Mutating an antibody Fv against an SRPBCC family protein

The target was an SRPBCC family protein from an Actinomycetes bacterium: MAELTTGSTEIAAAPDAVMRVLTDFGAYPEWAGVKTAEVRATDATGRPSEVEMTVSQMGFEAAYTLAYDYAPDDGGFSWTTKEATGVVKDVQGSYVLQPDGQGTNVTYELALELTISLPGFLKRQAEKQVISMALEGLKQRVEGT

The starting Fv had these heavy (H:) and light (L:) chains, each numbered sequentially: VH: QVQLVQSGAEVKKPGESVKVSCKASGYTFTDWDIHWVRQAPGQGLEWMGWIDTSSGSTQYNEKFKGRVTITADKSTSTAYMELSSLRSEDTAVYYCARETDTGFYWGQGTTVTVSS VL: DIQMTQSPSSLSASVGDRVTITCKASQNINYYLAWYQQKPGKAPKLLISSFNTLQSGVPSRFSGSGSGTDFTLTISSLQPEDFATYFCQQLYNAPLTFGQGTKVEIK

Every structure and binding outcome described here came from computation, and none was measured.

1. The first candidate combined H:W32→S and L:Y92→L. The tryptophan had rested against target F121, and the tyrosine against F60 and I116 (target residues carry no prefix). Introduced into the binder, the pair lowered the predicted affinity. No reliable bound structure emerged, so lost aromatic packing was only a possible cause, and the starting design stayed.

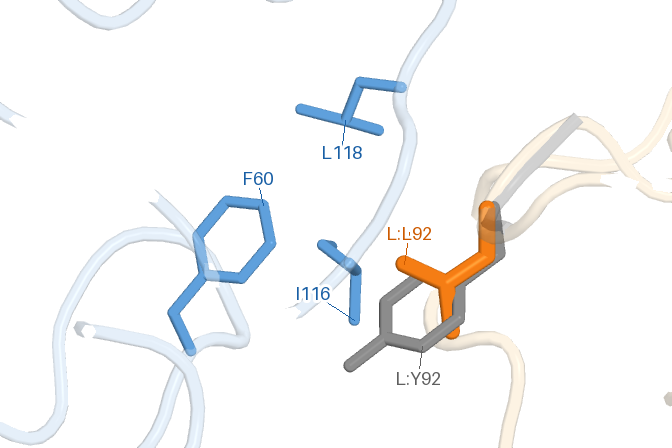
L:Y92→L laid onto the earlier pose near F60, I116 and L118, with the old side chain gray, the new one orange and target residues blue. These views use one predicted model apiece and draw its polar contacts as dashes; the discussion ignores those that don't recur across predictions.

2. Next came H:W32→V with L:L91→R, changing the residues that lay against F121 and P119, respectively. The computed effect on binding was unfavorable. The new contacts were uncertain, but a charged arginine may have been a poor neighbor for the nonpolar ring of P119.

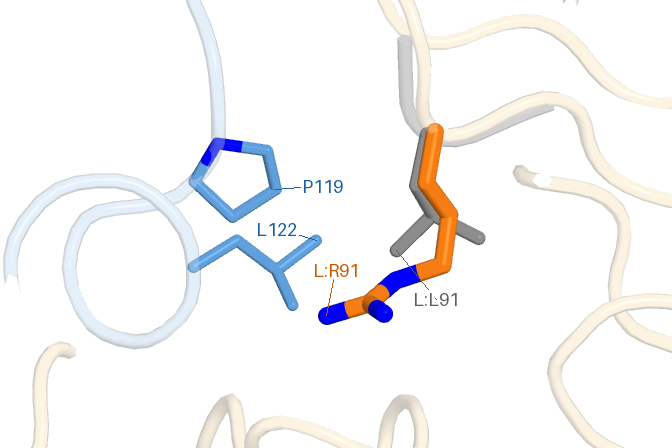
L:L91→R superimposed on the earlier pose, beside target P119 and L122.

3. This candidate paired H:D33→E with L:Y31→F. The aspartate had hydrogen-bonded to the G120 backbone, while the tyrosine had only grazed M58. The prediction flagged it as probably tighter than the starting design, and it became the best design so far. H:E33 kept the hydrogen bond and also packed against G120, whereas L:F31 made no steady contact. Packing on P119 passed from L:L91 to L:L96. The longer acid may have fitted the site more closely, though neither mutation was tested alone.

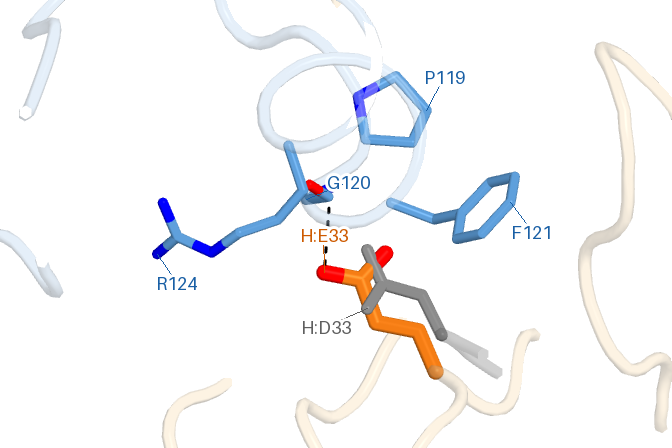
H:D33→E with target P119, G120, F121 and R124.

4. On that background came H:E99→F and L:Y92→M. The glutamate had lain against F121, and the tyrosine against F60 and I116. Together the mutations severely compromised the modelled affinity, and the binder could not be placed with confidence. A rigid ring may have crowded CDR-H3, or flexible methionine may have replaced the flat tyrosine poorly.

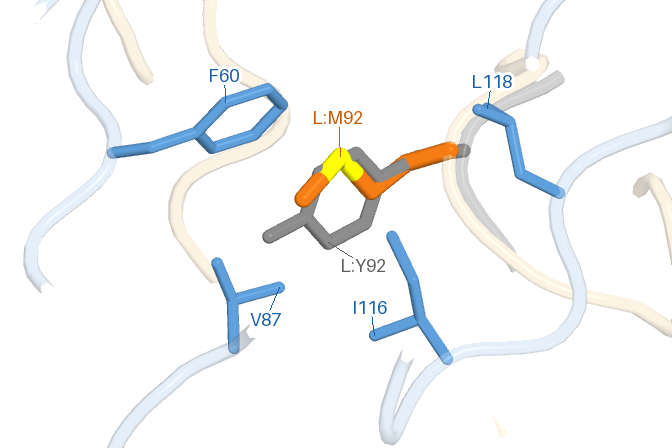
L:Y92→M laid onto the earlier pose, with target F60, V87, I116 and L118.

5. H:E99→L and H:T102→S both fell in CDR-H3, where the old residues had packed against F121 and brushed L122, respectively. The predicted effect was neutral, and neither was kept. H:L99 met P119, while H:S102 had no stable partner. H:D101 gained packing with F121 and L:L91 with L122, but H:W50 lost S117, so gains and losses plausibly cancelled.

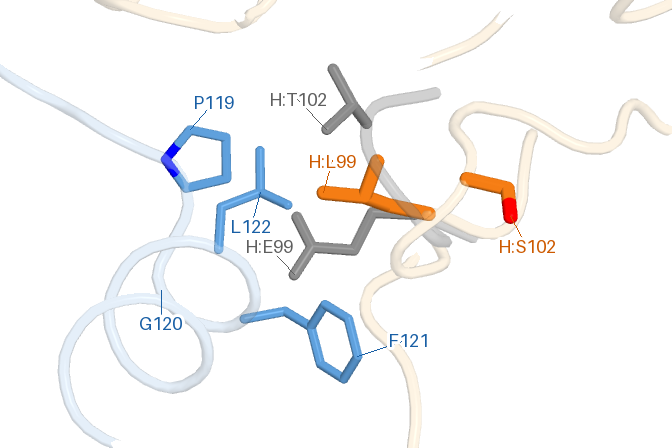
H:E99→L and H:T102→S with target P119, G120, F121 and L122.

6. Here H:W32→I, H:E33→Q, L:L91→F and L:Y92→F came together. The heavy-chain residues had engaged F121 and G120; L:L91 had skimmed L118, P119 and L122, and L:Y92 had covered F60 and I116. The candidate was flagged as probably far looser than the best design so far, with no dependable model of the complex. Even fairly conservative swaps may have added up to a poor fit.

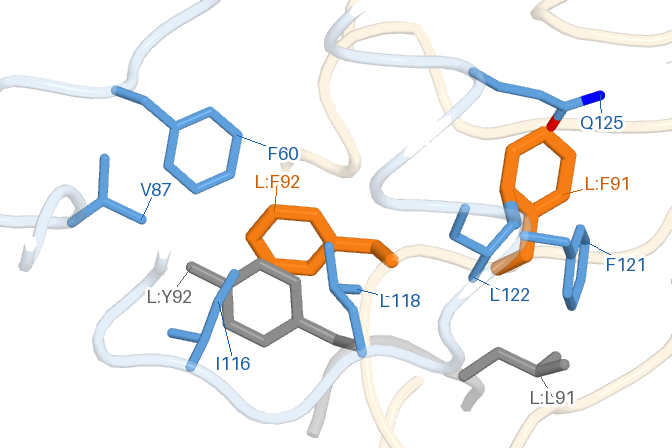
L:Y92→F and L:L91→F among target F60, I116, L118, F121 and L122.

7. The next set was H:W32→N, H:E33→F, L:Y92→M and L:A94→L. The first three sites had contacted F121, G120 and the F60–I116 patch, respectively, and the alanine had shared a backbone hydrogen bond with S117. With these in the binder, predicted affinity fell sharply. The bound arrangement was unresolved, but a phenylalanine side chain could not have hydrogen-bonded to G120, which may have contributed.

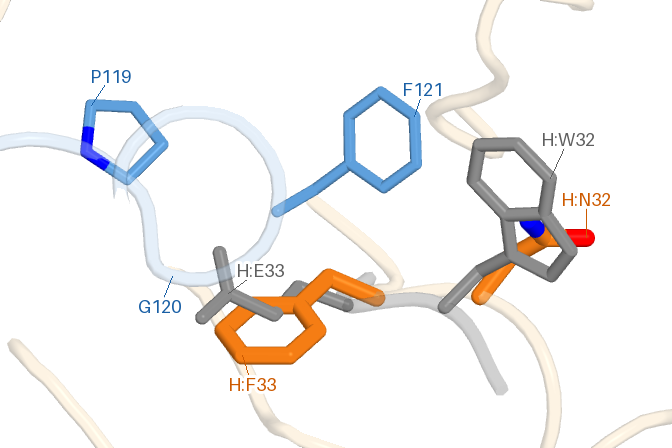
H:E33→F and H:W32→N overlaid on the earlier pose, near target P119, G120 and F121.

8. This candidate carried H:E99→R, H:D101→Y, L:Y32→T and L:Y92→S. Both acids had touched F121, the aspartate only lightly, and the tyrosines between them had covered F60, I116, L118 and L122. The computed effect was strongly unfavorable. No trustworthy structure resulted, though small polar side chains would probably have left that hydrophobic surface poorly covered.

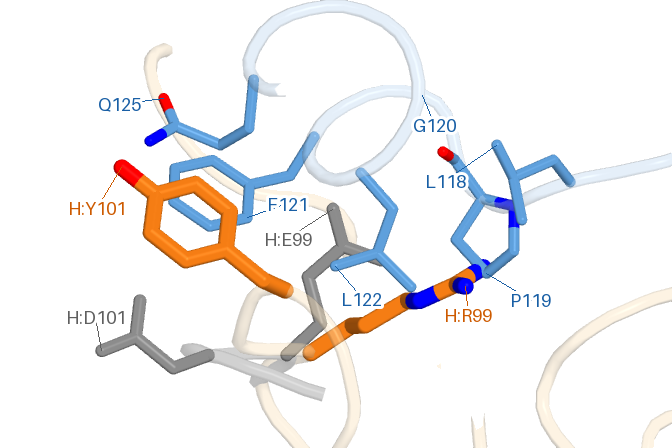
H:D101→Y and H:E99→R laid onto the earlier pose, with target P119, F121, L122 and Q125.

9. Then came H:D101→E, H:T102→R, L:N93→L and L:L96→V. The heavy-chain pair had grazed F121 and L122. L:N93 had packed against I116 and hydrogen-bonded to the S117 backbone, and L:L96 had met P119. The prediction marked the set as probably much looser than the best design so far and left its contacts uncertain. Losing the asparagine's hydrogen-bonding amide was one plausible cost.

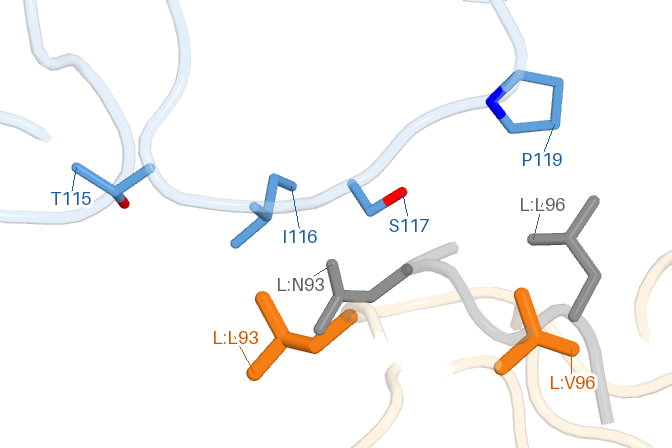
L:N93→L and L:L96→V with target T115, I116, S117 and P119.

10. H:T100→F and H:D101→N changed neighbors that had both brushed F121, the threonine also reaching L122. Once introduced, they gave a greatly reduced predicted affinity and no convincing placement. Such faint original contacts did not explain so large a loss.

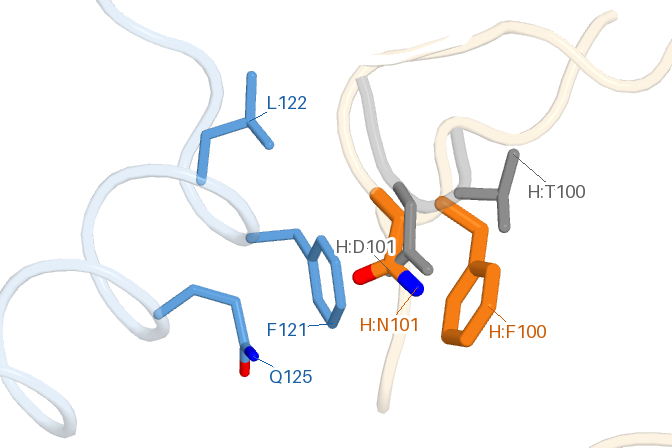
H:D101→N and H:T100→F superimposed on the earlier pose, beside target F121, L122 and Q125.

11. H:T102→V was paired with L:Y32→E. The threonine had scarcely reached L122, whereas the tyrosine had nestled against F60, L118 and L122. The modelled effect on binding was highly unfavorable. The geometry remained unsettled, but putting a carboxylate against those nonpolar side chains would likely have been costly, since a charge must shed water to be buried.

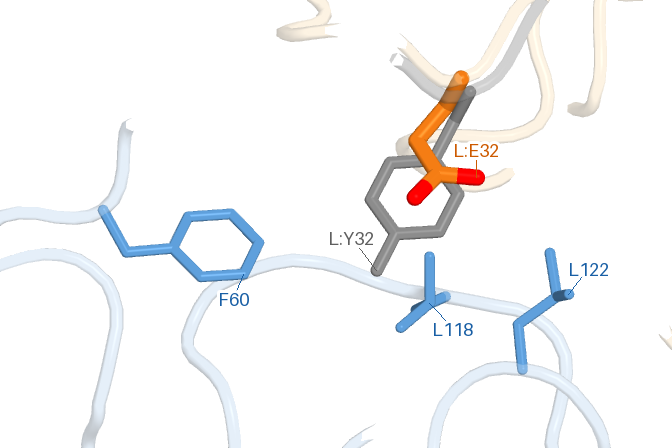
L:Y32→E overlaid on the earlier pose, with target F60, L118 and L122.

12. This candidate combined H:E99→I, L:N30→S, L:Y32→I and L:N93→L. H:E99 had contacted F121, and L:Y32 had met F60, L118 and L122. The asparagines had hydrogen-bonded to the M58 and S117 backbones while touching F60 and I116. It was flagged as probably far looser than the best design so far, and no credible complex was predicted. Giving up an aromatic ring and both amides may have removed too much support.

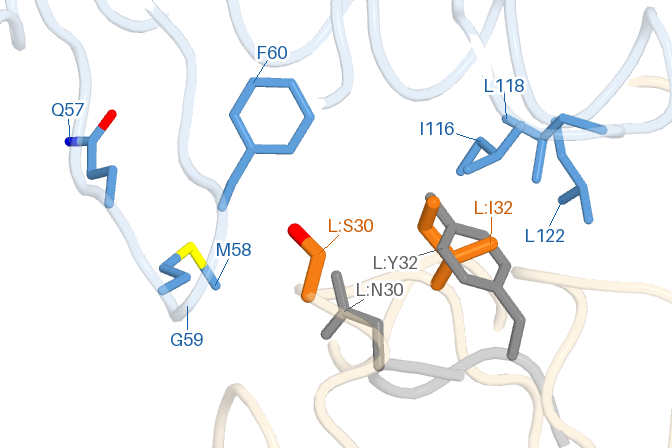
L:Y32→I and L:N30→S near target M58, G59, F60, L118 and L122.

13. H:E99→L returned, now with L:N30→F. The glutamate had leaned on F121, and the asparagine had hydrogen-bonded to the M58 backbone and touched F60. In the binder, the pair greatly improved predicted affinity, and both were carried forward. H:L99 met P119, and L:F30 lay across G59 and E61. L:Y32 and L:Y92 traded their F60 packing for hydrogen bonds to the M58 and G59 backbones, respectively; L:Y92 also packed against G59, and H:W50 lost S117. Glycine's exposed backbone may have offered the new ring a flat seat. The neutral result of candidate 5 pointed toward L:F30 as the main contributor, without isolating it.

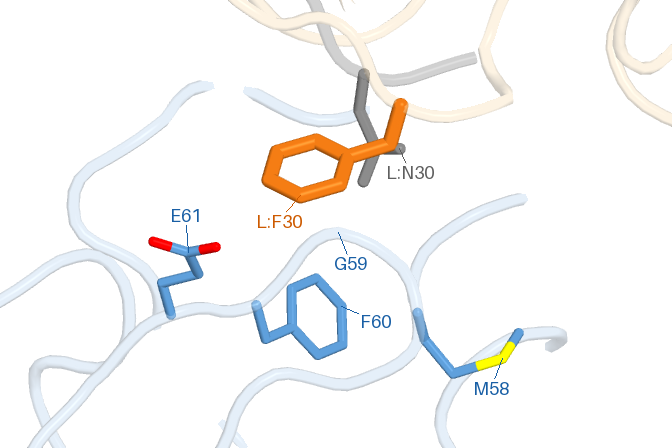
L:N30→F with target M58, G59, F60 and E61.

14. From there came L:F30→L, L:F31→G, L:N93→L and L:L96→I. L:F30 had covered G59 and E61, and L:F31 by now rested on M58. L:N93 had held I116 and S117, and L:L96 had touched P119. The computed effect was very unfavorable, and the new contacts could not be established. Removing both rings from CDR-L1 may have cost packing, compounded by the loss of the amide facing S117.

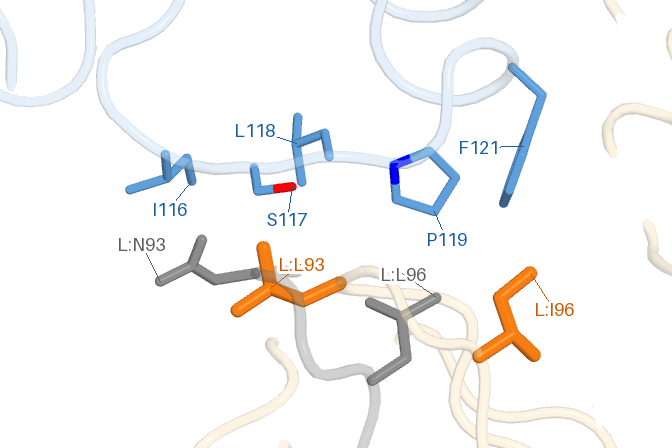
L:N93→L and L:L96→I beside target I116, S117, L118 and P119.

15. Another candidate brought H:W32→P, H:T53→P, H:D101→E and L:F30→Y. H:W32 had packed against F121, H:D101 had grazed it, H:T53 had lacked a steady partner, and L:F30 had covered G59 and E61. The prediction flagged it as probably tighter than the best design so far, which it replaced. L:Y30 kept the ring's packing and added a hydrogen bond to E61, while H:E101 reached Q125. H:P32 only brushed R124, and H:P53 made no lasting contact. H:L99 shifted from P119 to F121, joined by H:F104, and H:W50 regained S117. Meanwhile H:E33 lost a hydrogen bond to the F121 backbone, and L:Y92 its G59 packing. The added hydroxyl and longer acid may have helped, with CDR-H3 apparently taking over the tryptophan's role.

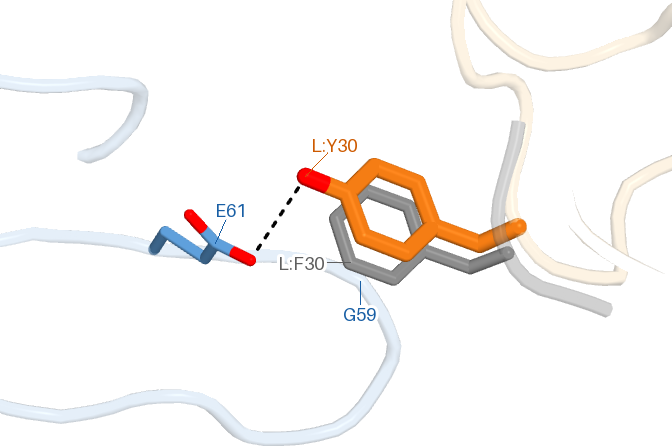
L:F30→Y with target G59 and E61.

16. H:E101→D and H:F104→M altered the residues lying against Q125 and F121, respectively. With both introduced, predicted affinity was roughly conserved, and the best design so far stood. H:D101 still reached Q125, but H:M104 had no steady contact. H:L99 lost F121 and L:L91 lost P119. In apparent compensation, H:P32 met F121, and H:E33 packed against G120 and hydrogen-bonded to the F121 backbone.

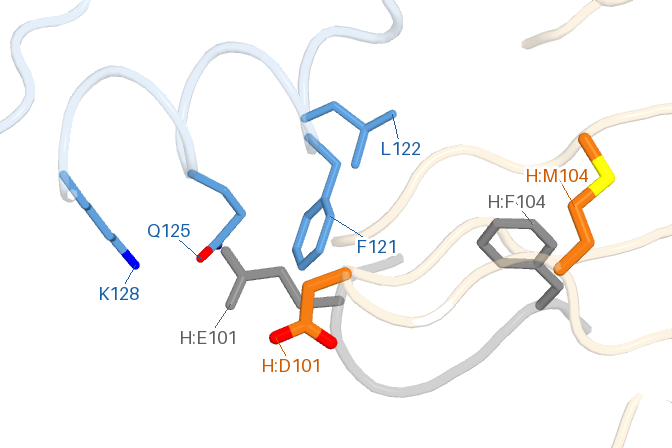
H:E101→D and H:F104→M with target F121, L122, Q125 and K128.

The best design overall was candidate 15, predicted to bind far better than the start, through a confidently modelled interface. It carried H:W32→P, H:D33→E, H:T53→P, H:E99→L, H:D101→E, L:N30→Y and L:Y31→F.

Its sequence was: VH: QVQLVQSGAEVKKPGESVKVSCKASGYTFTDPEIHWVRQAPGQGLEWMGWIDPSSGSTQYNEKFKGRVTITADKSTSTAYMELSSLRSEDTAVYYCARLTETGFYWGQGTTVTVSS VL: DIQMTQSPSSLSASVGDRVTITCKASQNIYFYLAWYQQKPGKAPKLLISSFNTLQSGVPSRFSGSGSGTDFTLTISSLQPEDFATYFCQQLYNAPLTFGQGTKVEIK

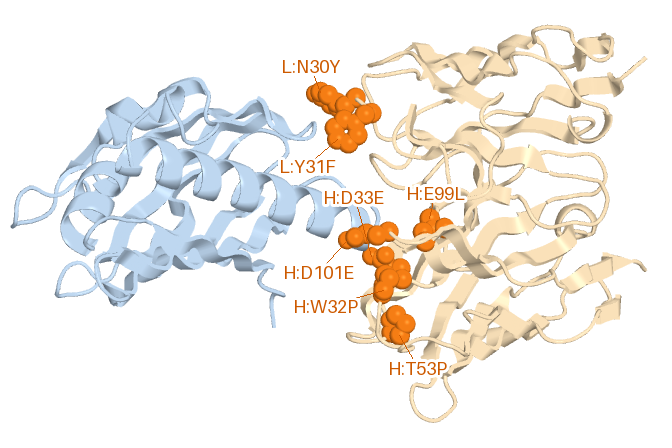
The whole final complex, with the target pale blue, the binder pale orange and side chains that differ from the start as orange spheres.

So what did this target want from a binder? Along target M58 to E61, the predictions favored aromatic light-chain residues. The best design had a ring at L:30 over G59, with a hydroxyl for E61, and L:F31 against M58. L:Y32 and L:Y92 each combined a hydrogen bond to that stretch's backbone with hydrophobic packing, the former on L118 and L122 and the latter on I116.

Along I116 to L122, the predictions favored nonpolar cover with well-placed hydrogen bonds. H:W50, L:L91 and L:L96 surrounded P119, while H:L99 and H:F104 met F121. H:Q59, L:N93 and the backbone of L:A94 held S117, and a glutamate at H:33 held the G120 backbone. F121 accepted different partners, so neither H:W32 nor H:F104 appeared indispensable, and either acid at H:101 reached Q125.

The predictions went against every candidate that replaced L:Y32, L:Y92, L:N93, L:L91 or L:L96, or that put an aromatic ring or arginine at H:99 to H:102. Those mutations always came with others, so each was a reason for caution whose individual cost remained unknown.